# Nanobody replacements against an antitoxin domain

An arginine on a loop, long and positively charged, marks a site that also holds acidic and hydrophobic side chains. The target is an Xre/MbcA/ParS-like antitoxin toxin-binding domain protein from Actinomycetes, and the binder is a 122-residue nanobody. All structures and outcomes here are computed predictions, untested by experiment.

Target sequence: MRWRARSAAEALGGWPGLAGVLKVSDSRLARWIEGEDSLDAENVRAIVDLEYVVARTRLLWGDDETVNLWLNGRNAFLGGARPIDAIMTRGVFPVIDALDQEMAGAFA

Starting binder: AVQLQASGGGFVQPGGSLRLSCAASGFTFSKYQMNWFRQAPGKEREFVSEISLTGASTYYADSVKGRFTISRDNSKNTVYLQMNSLRAEDTATYYCAKPGGYSDSEDKYRYWGQGTQVTVSS

Predicted complex (target, then binder):
């Protein structure tokens, strides 16, 4: 689990970026990573979902800066929501669909 | 160094059209979403449009939706704004902008070009 959190954090601007997305304090996230605190099941699921999407976008672009920029851009396939917010509110499937639409446009 | 050069502004009558261009250099253009903003005298800079790195996703402020079209040509490192059905309230300096890096959810790290003036008047 902490490996997944590290993988996601690298694409989100580090631990502060991940803490912001999870809406937990930097200090609580740091304690959890060190085994000194726990996260609830919702935050653990969010980490799994975030890492899943990050892994998919990395396979396409191979570059965390590009991944992070896409996750934070307004996306028309998500009704103007940012992909990073849609992961948290709608789950992974709509975001993967939006990613597939982005890639279809790359060759138009 | 990052350079963004907006052009194509001018004087136009209400109902007219203009096409703005923004030539980009100093970064890998195809990796970045791009934005248009505008600022009228005495007003804060306002969001106009955003285009994703491939061009597949475009987004517009409500005030311009249906009249303006953002596009890009990654082979020419250029983003465009086609402005149709122009109105007096569209009078502003128009700026293209690049995000400043990771997790840039605020404008303080955005790179801005020199603007191009659009004036809509009869």
């Amino acid at each position: 689990m902490r490996w997944r959190a590290r993988s996601a954090a690298e694409a989100l601007g580090g631990w502060p970026g991940l803490a912001g997305v999870l809406k937990v304090s930097d200090s609580r996230l740091a304690r959890w990573i060190e085994g000194e605190d726990s996260l609830d099941a919702e935050n653990v699921r969010a980490i799994v979902d975030l890492e899943y999407v990050v892994a998919r976008t990395r396979l396409l672009w191979g570059d965390d800066e590009t991944v992070n920029l896409w996750l934070n851009g307004r996306n028309a396939f998500l009704g103007g929501a940012r992909p990073i917010d849609a992961i948290m509110t709608r789950g992974v499937f709509p975001v993967i669909d939006a990613l597939d639409q982005e890639m279809a446009g790359a060759f138009a | 160094a990052v350079q963004l050069q907006a052009s194509g502004g001018g004087f136009v009558q209400p109902g007219g059209s203009l096409r703005l261009s923004c030539a980009a250099s100093g970064f890998t253009f195809s990796k970045y979403q791009m934005n248009w903003f505008r600022q009228a005298p005495g007003k804060e800079r306002e969001f106009v449009s955003e285009i994703s790195l491939t061009g597949a996703s475009t987004y517009y402020a409500d005030s311009v939706k249906g009249r303006f079209t953002i596009s890009r040509d990654n082979s020419k490192n250029t983003v465009y704004l086609q402005m149709n059905s122009l109105r007096a309230e569209d009078t502003a300096t128009y700026y293209c902008a690049k995000p400043g890096g990771y997790s840039d959810s605020e404008d303080k790290y955005r790179y801005w070009g020199q603007g191009t003036q659009v004036t809509v008047s009869s």

Numbering is sequential along each chain, not by an antibody scheme. Each variant is made from the baseline, the best design so far, and compared with it.

## G100R

Binder G100 lies in CDR3, and its contacts are unknown because the starting design has no reliable placement on the target. Does G100R reduce predicted binding?

Result: No, it increases it, and this variant becomes the baseline. R100 only grazes target L69, so contacts do not explain the gain. Replacing a flexible glycine may steady the loop.

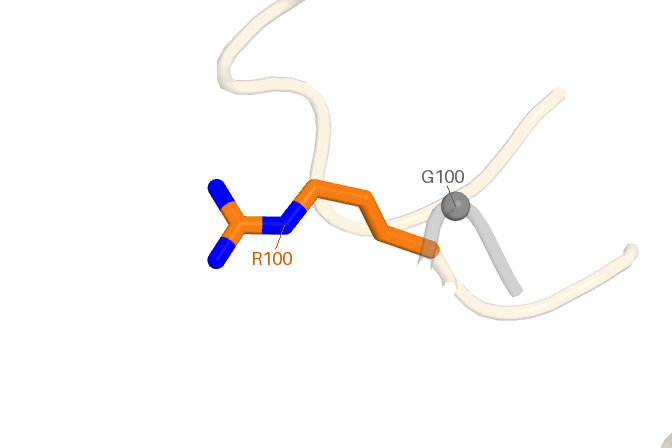
G100R, with no target residue near enough to draw; close-ups show the old side chain gray, the new one orange and target residues blue. In every panel, a dashed line is a polar contact in that particular model; the text counts only contacts that most of the models share.

## S52R

In CDR2, binder S52 hydrogen-bonds to target E102. Would S52R be a gain or a loss for modelled binding?

Result: A large loss, leaving no dependable pose. Although arginine complements glutamate in charge, it is probably too long for the space serine occupies.

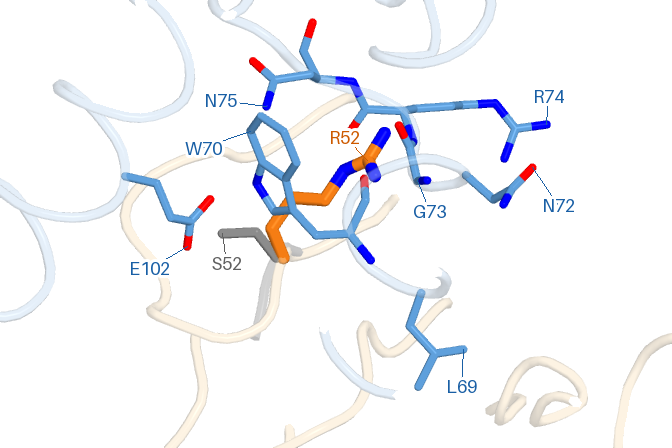
S52R laid onto the baseline pose, with target residues including W70, R74 and E102.

## T54N

Binder T54 in CDR2 hydrogen-bonds to target E102 through both backbone and side chain, and rests against E102 and A106. Is T54N expected to be affinity-enhancing or affinity-reducing?

Result: Expected to be strongly reducing. The binder's position becomes uncertain. Asparagine is also polar, but likely cannot reproduce the fit of threonine's hydroxyl and methyl groups.

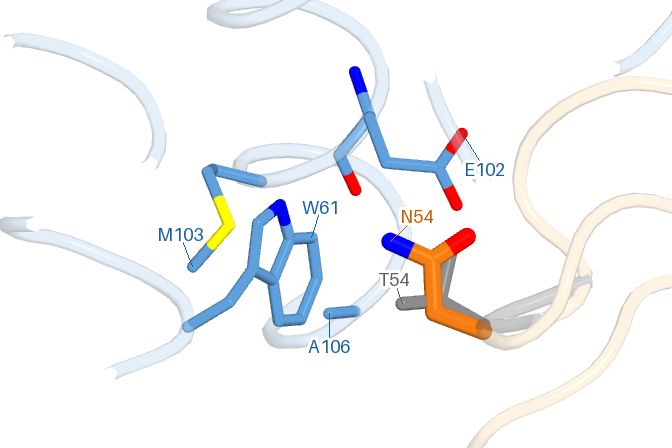
T54N laid onto the baseline pose, near target W61, E102 and A106.

## Y102E

Binder Y102 in CDR3 lies against target A11, L12, G13, D64, E65 and N68. It hydrogen-bonds to the backbones of the first three, to N68 and, through its own backbone, to E65. Does Y102E weaken the predicted interaction?

Result: Yes, severely, and no reliable complex emerges. The likely costs are losing the ring and bringing negative charge near target D64 and E65.

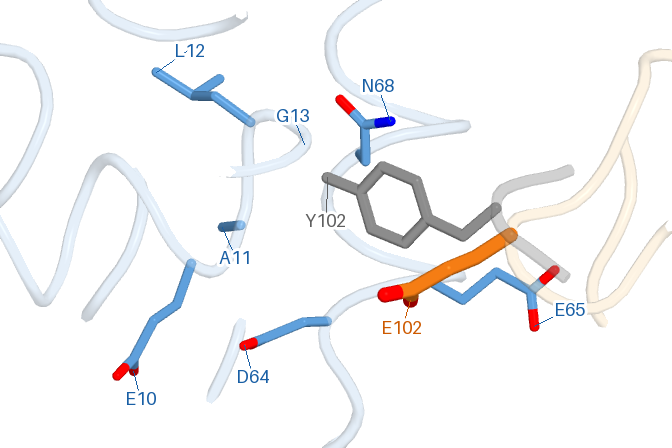
Y102E beside target G13, D64, E65 and N68.

## S57N

Binder S57 in CDR2 hydrogen-bonds to the backbone of target A76 and leans on F77. Does S57N reduce computed binding?

Result: Yes, sharply. The binder cannot be placed with confidence, perhaps because a longer side chain cannot make the same bond so close to the target loop.

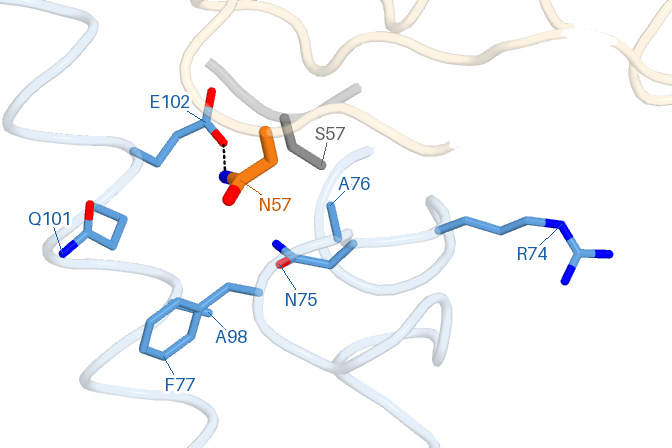
S57N near target N75, A76 and F77.

## G55Y

Binder G55 in CDR2 makes only glancing contact with target E102. Would G55Y be a gain or a loss for predicted binding?

Result: A large loss, with no trustworthy pose. That faint contact explains little. The turn may need glycine's backbone freedom, or may lack room for a ring.

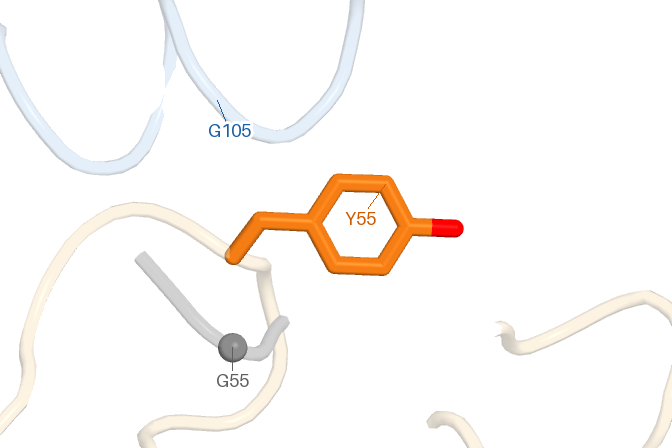
G55Y next to target G105.

## K31S

In CDR1, binder K31 forms a salt bridge with target D63. Is K31S expected to enhance or reduce affinity?

Result: Expected to reduce it greatly. The pose becomes unreliable, plausibly because a short, neutral serine cannot maintain the salt bridge.

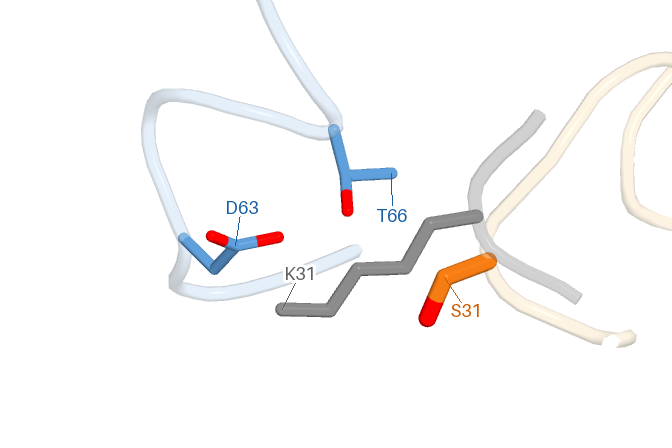
K31S with target D63 and T66.

## K31Q

Glutamine now takes the place of binder K31, the partner of target D63. Does K31Q weaken the modelled interaction?

Result: Yes, greatly, again without a settled pose. Glutamine retains much of lysine's reach, so the two replacements together suggest that the positive charge is what counts.

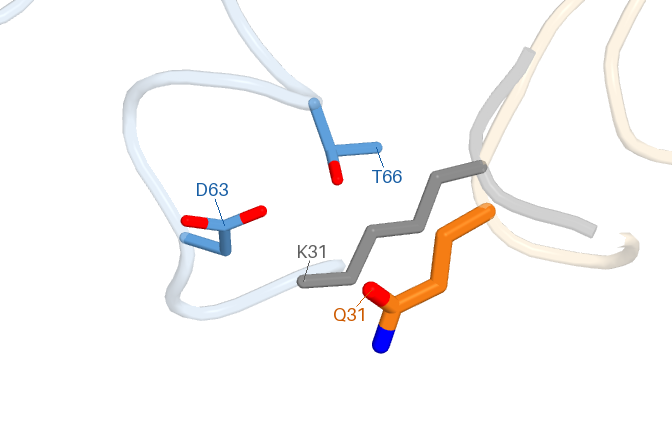
K31Q with target D63 and T66.

## S57M

Methionine offers a flexible, nonpolar alternative to binder S57, which contacts target A76 and F77. Does S57M reduce predicted binding?

Result: Yes, by a wide margin, and the placement is uncertain. Methionine might suit a phenylalanine neighbour, but it drops the hydroxyl and, like asparagine, is probably too large.

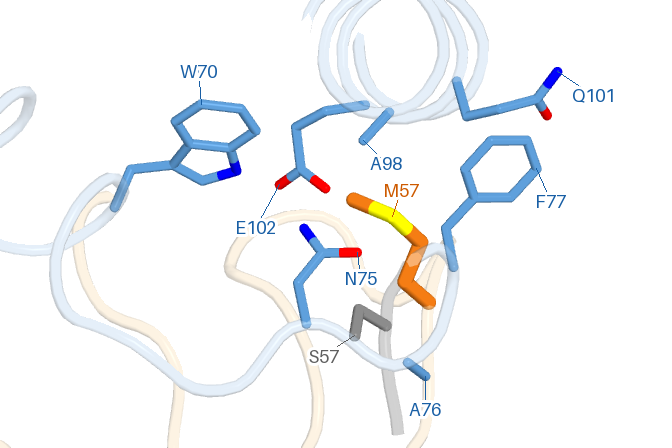
S57M among target W70, A76, F77 and Q101.

## Y59A

Binder Y59 in CDR2 lies against target R74 and G80. Would Y59A be a gain or a loss for computed binding?

Result: A heavy loss, with no convincing arrangement of the two chains. Alanine's methyl group presumably cannot cover the loop surface that the ring does.

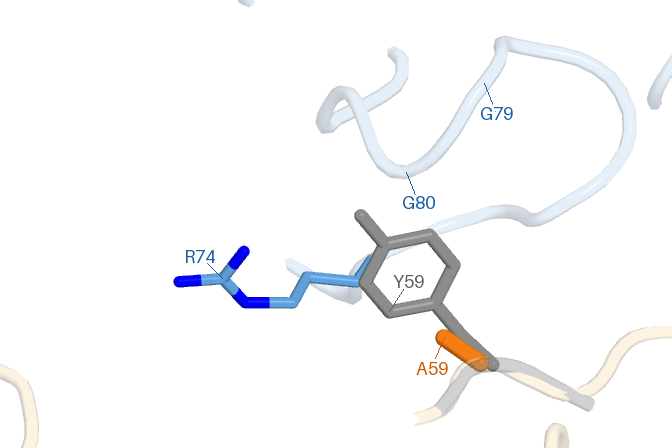
Y59A beside target R74, G79 and G80.

## Q33L

Binder Q33 in CDR1 hydrogen-bonds to the backbone of target L69. Is Q33L expected to be affinity-enhancing or affinity-reducing?

Result: Expected to be strongly reducing. No dependable pose remains. Leucine is similar in size, but its side chain cannot hydrogen-bond, which may leave a target backbone group without a partner.

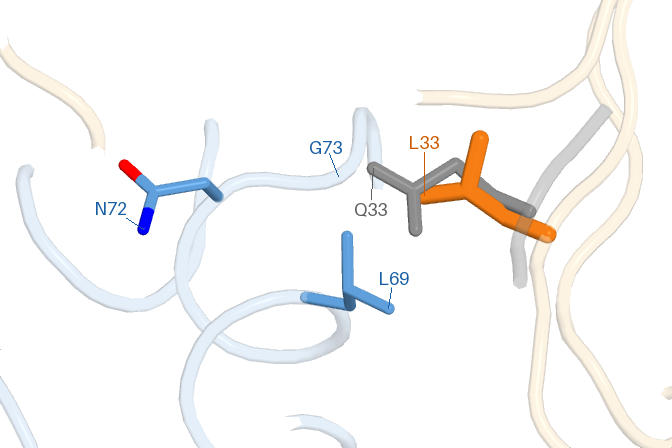
Q33L near target L69, N72 and G73.

## Y59F

Phenylalanine removes only the hydroxyl from binder Y59, which rests on target R74 and G80. Does Y59F weaken the predicted interaction?

Result: No, it is essentially unaffected, and the baseline keeps Y59. F59 touches the same two residues, suggesting that the ring matters more than the hydroxyl. Elsewhere, binder Y102 loses hydrogen bonds to target N68 and the backbones of A11 and G13, so those bonds may be dispensable.

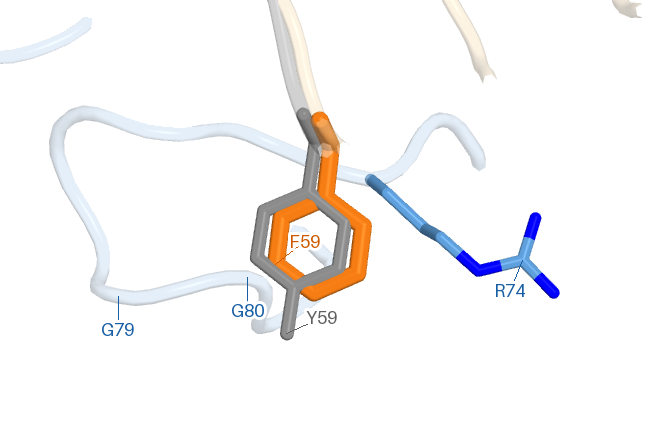
Y59F beside target R74, G79 and G80.

## T54K

Lysine brings a positive charge to the position where binder T54 hydrogen-bonds to target E102 and touches A106. Does T54K reduce modelled binding?

Result: Yes, steeply, leaving the pose in doubt. Together with T54N, this suggests that threonine's compact geometry matters more than polarity or opposite charge alone.

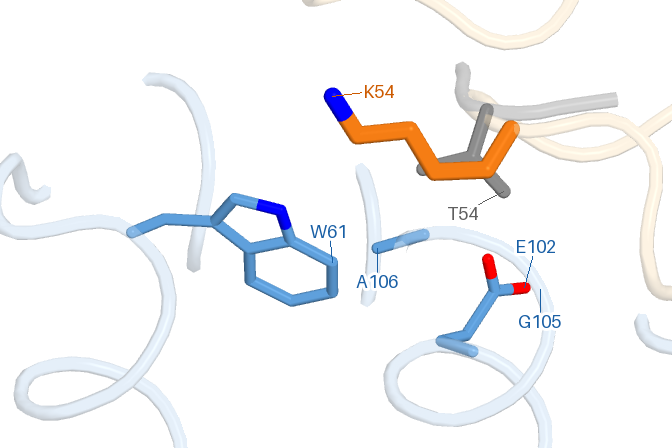
T54K near target W61, E102, G105 and A106.

## Y102S

Serine keeps a hydroxyl but lacks the ring that binder Y102 spreads across target A11 to G13, D64, E65 and N68. Would Y102S be a gain or a loss for predicted binding?

Result: A large loss, with no secure placement. Since neutral serine and charged glutamate both fare badly, the missing ring is the likely common cause.

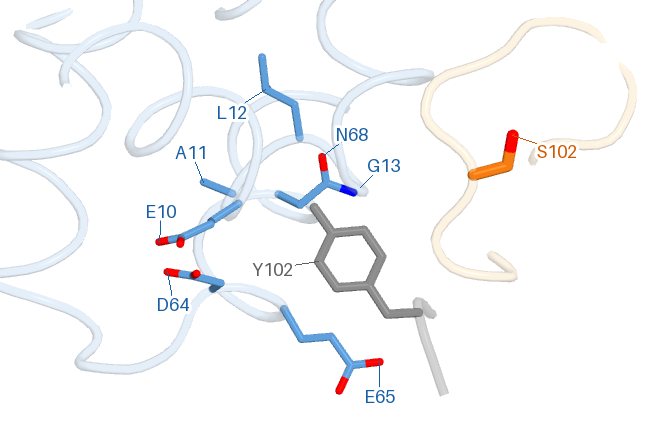
Y102S laid onto the baseline pose, near target G13, E65 and N68.

## R110Y

Binder R110 in CDR3 sits close to target R74, which is also positive. Is R110Y expected to enhance or reduce affinity?

Result: Expected to enhance it, and R110Y joins G100R in the baseline. Y110 hydrogen-bonds to target R74, probably turning a repulsion into an attraction. Elsewhere, binder E50 gains contact with target G73, while the backbone of binder S103 loses a hydrogen bond to target E65.

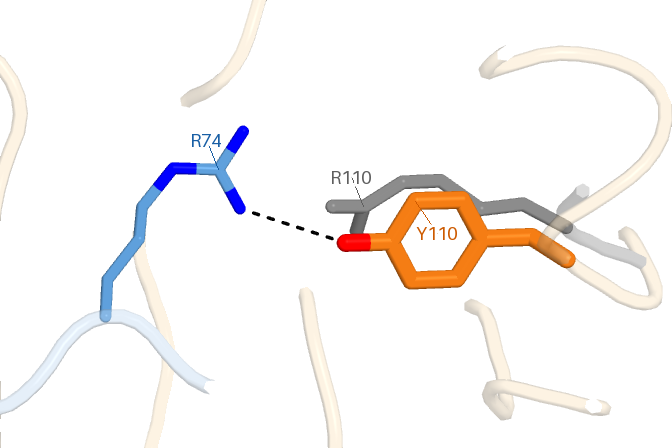
R110Y with target R74.

## L53I

Binder L53 in CDR2 nestles against target W61 and E102. Does L53I weaken the computed interaction?

Result: Yes, severely, and the binder has no reliable position. Isoleucine matches leucine in size but branches nearer the backbone, so shape appears to matter beyond hydrophobicity.

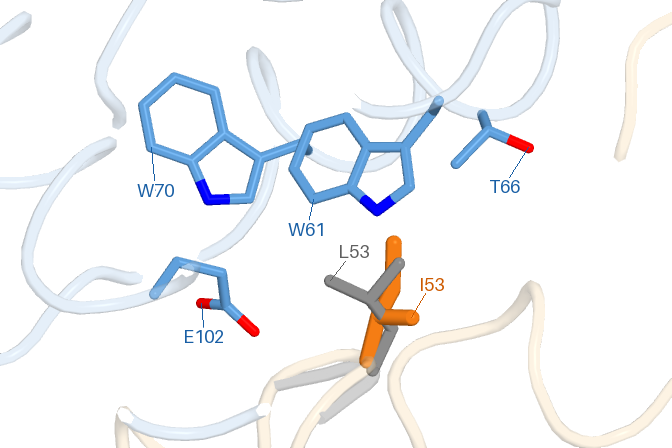
L53I among target W61, T66, W70 and E102.

## Y32T

Binder Y32 in CDR1 hydrogen-bonds to target E65 and presses against E65 and L69. Does Y32T reduce predicted binding?

Result: No, it increases it, and Y32T enters the baseline. T32 merely brushes target L69, while binder Y59 gains contact with target A76. The local contacts do not explain the improvement, though a smaller residue may let the binder settle differently.

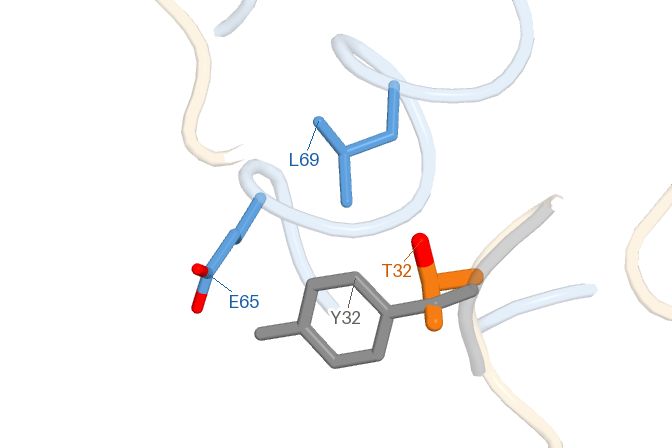
Y32T near target E65 and L69.

## G100R+R110Y+Y32T

The best design overall is G100R+R110Y+Y32T. It ranks far above the start in predicted binding, and its interface is modelled with confidence.

Final binder: AVQLQASGGGFVQPGGSLRLSCAASGFTFSKTQMNWFRQAPGKEREFVSEISLTGASTYYADSVKGRFTISRDNSKNTVYLQMNSLRAEDTATYYCAKPRGYSDSEDKYYYWGQGTQVTVSS

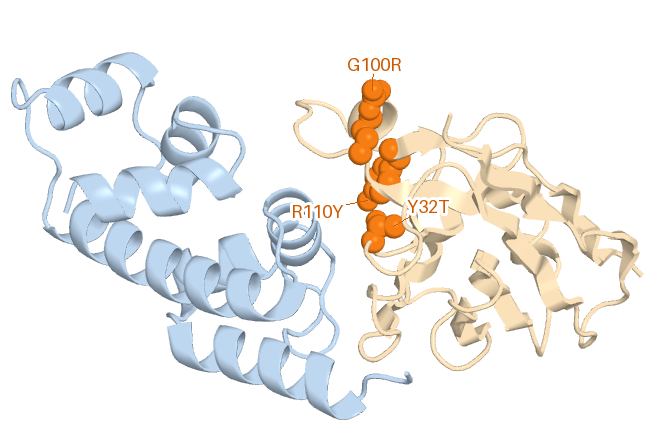
The final complex, with the target pale blue, the binder pale orange and side chains that differ from the start as orange spheres.

## What this target wants from a binder

Around target R74, the predictions favor acidic and aromatic partners. Binder E50 and E106 form salt bridges with it, Y110 supplies a hydrogen bond, and Y59 and framework F47 lie against it. Phenylalanine serves about as well as tyrosine at binder position 59.

Around target E102, W61 and F77, they favor a closely fitted CDR2: small hydroxyl side chains at binder S52, T54 and S57, leucine at 53 and glycine at 55.

Elsewhere on the binder, they favor a positive K31 for target D63, a hydrogen-bonding Q33 for the backbone of target L69, and the Y102 ring against target G13 and N68. Binder R100 and T32 are preferred despite making little contact.

The predictions argue against enlarging the small CDR2 residues tested, even to offer target E102 a positive charge. They also disfavor stripping the rings from binder positions 59 and 102, neutralizing binder K31, and setting a like charge beside target R74.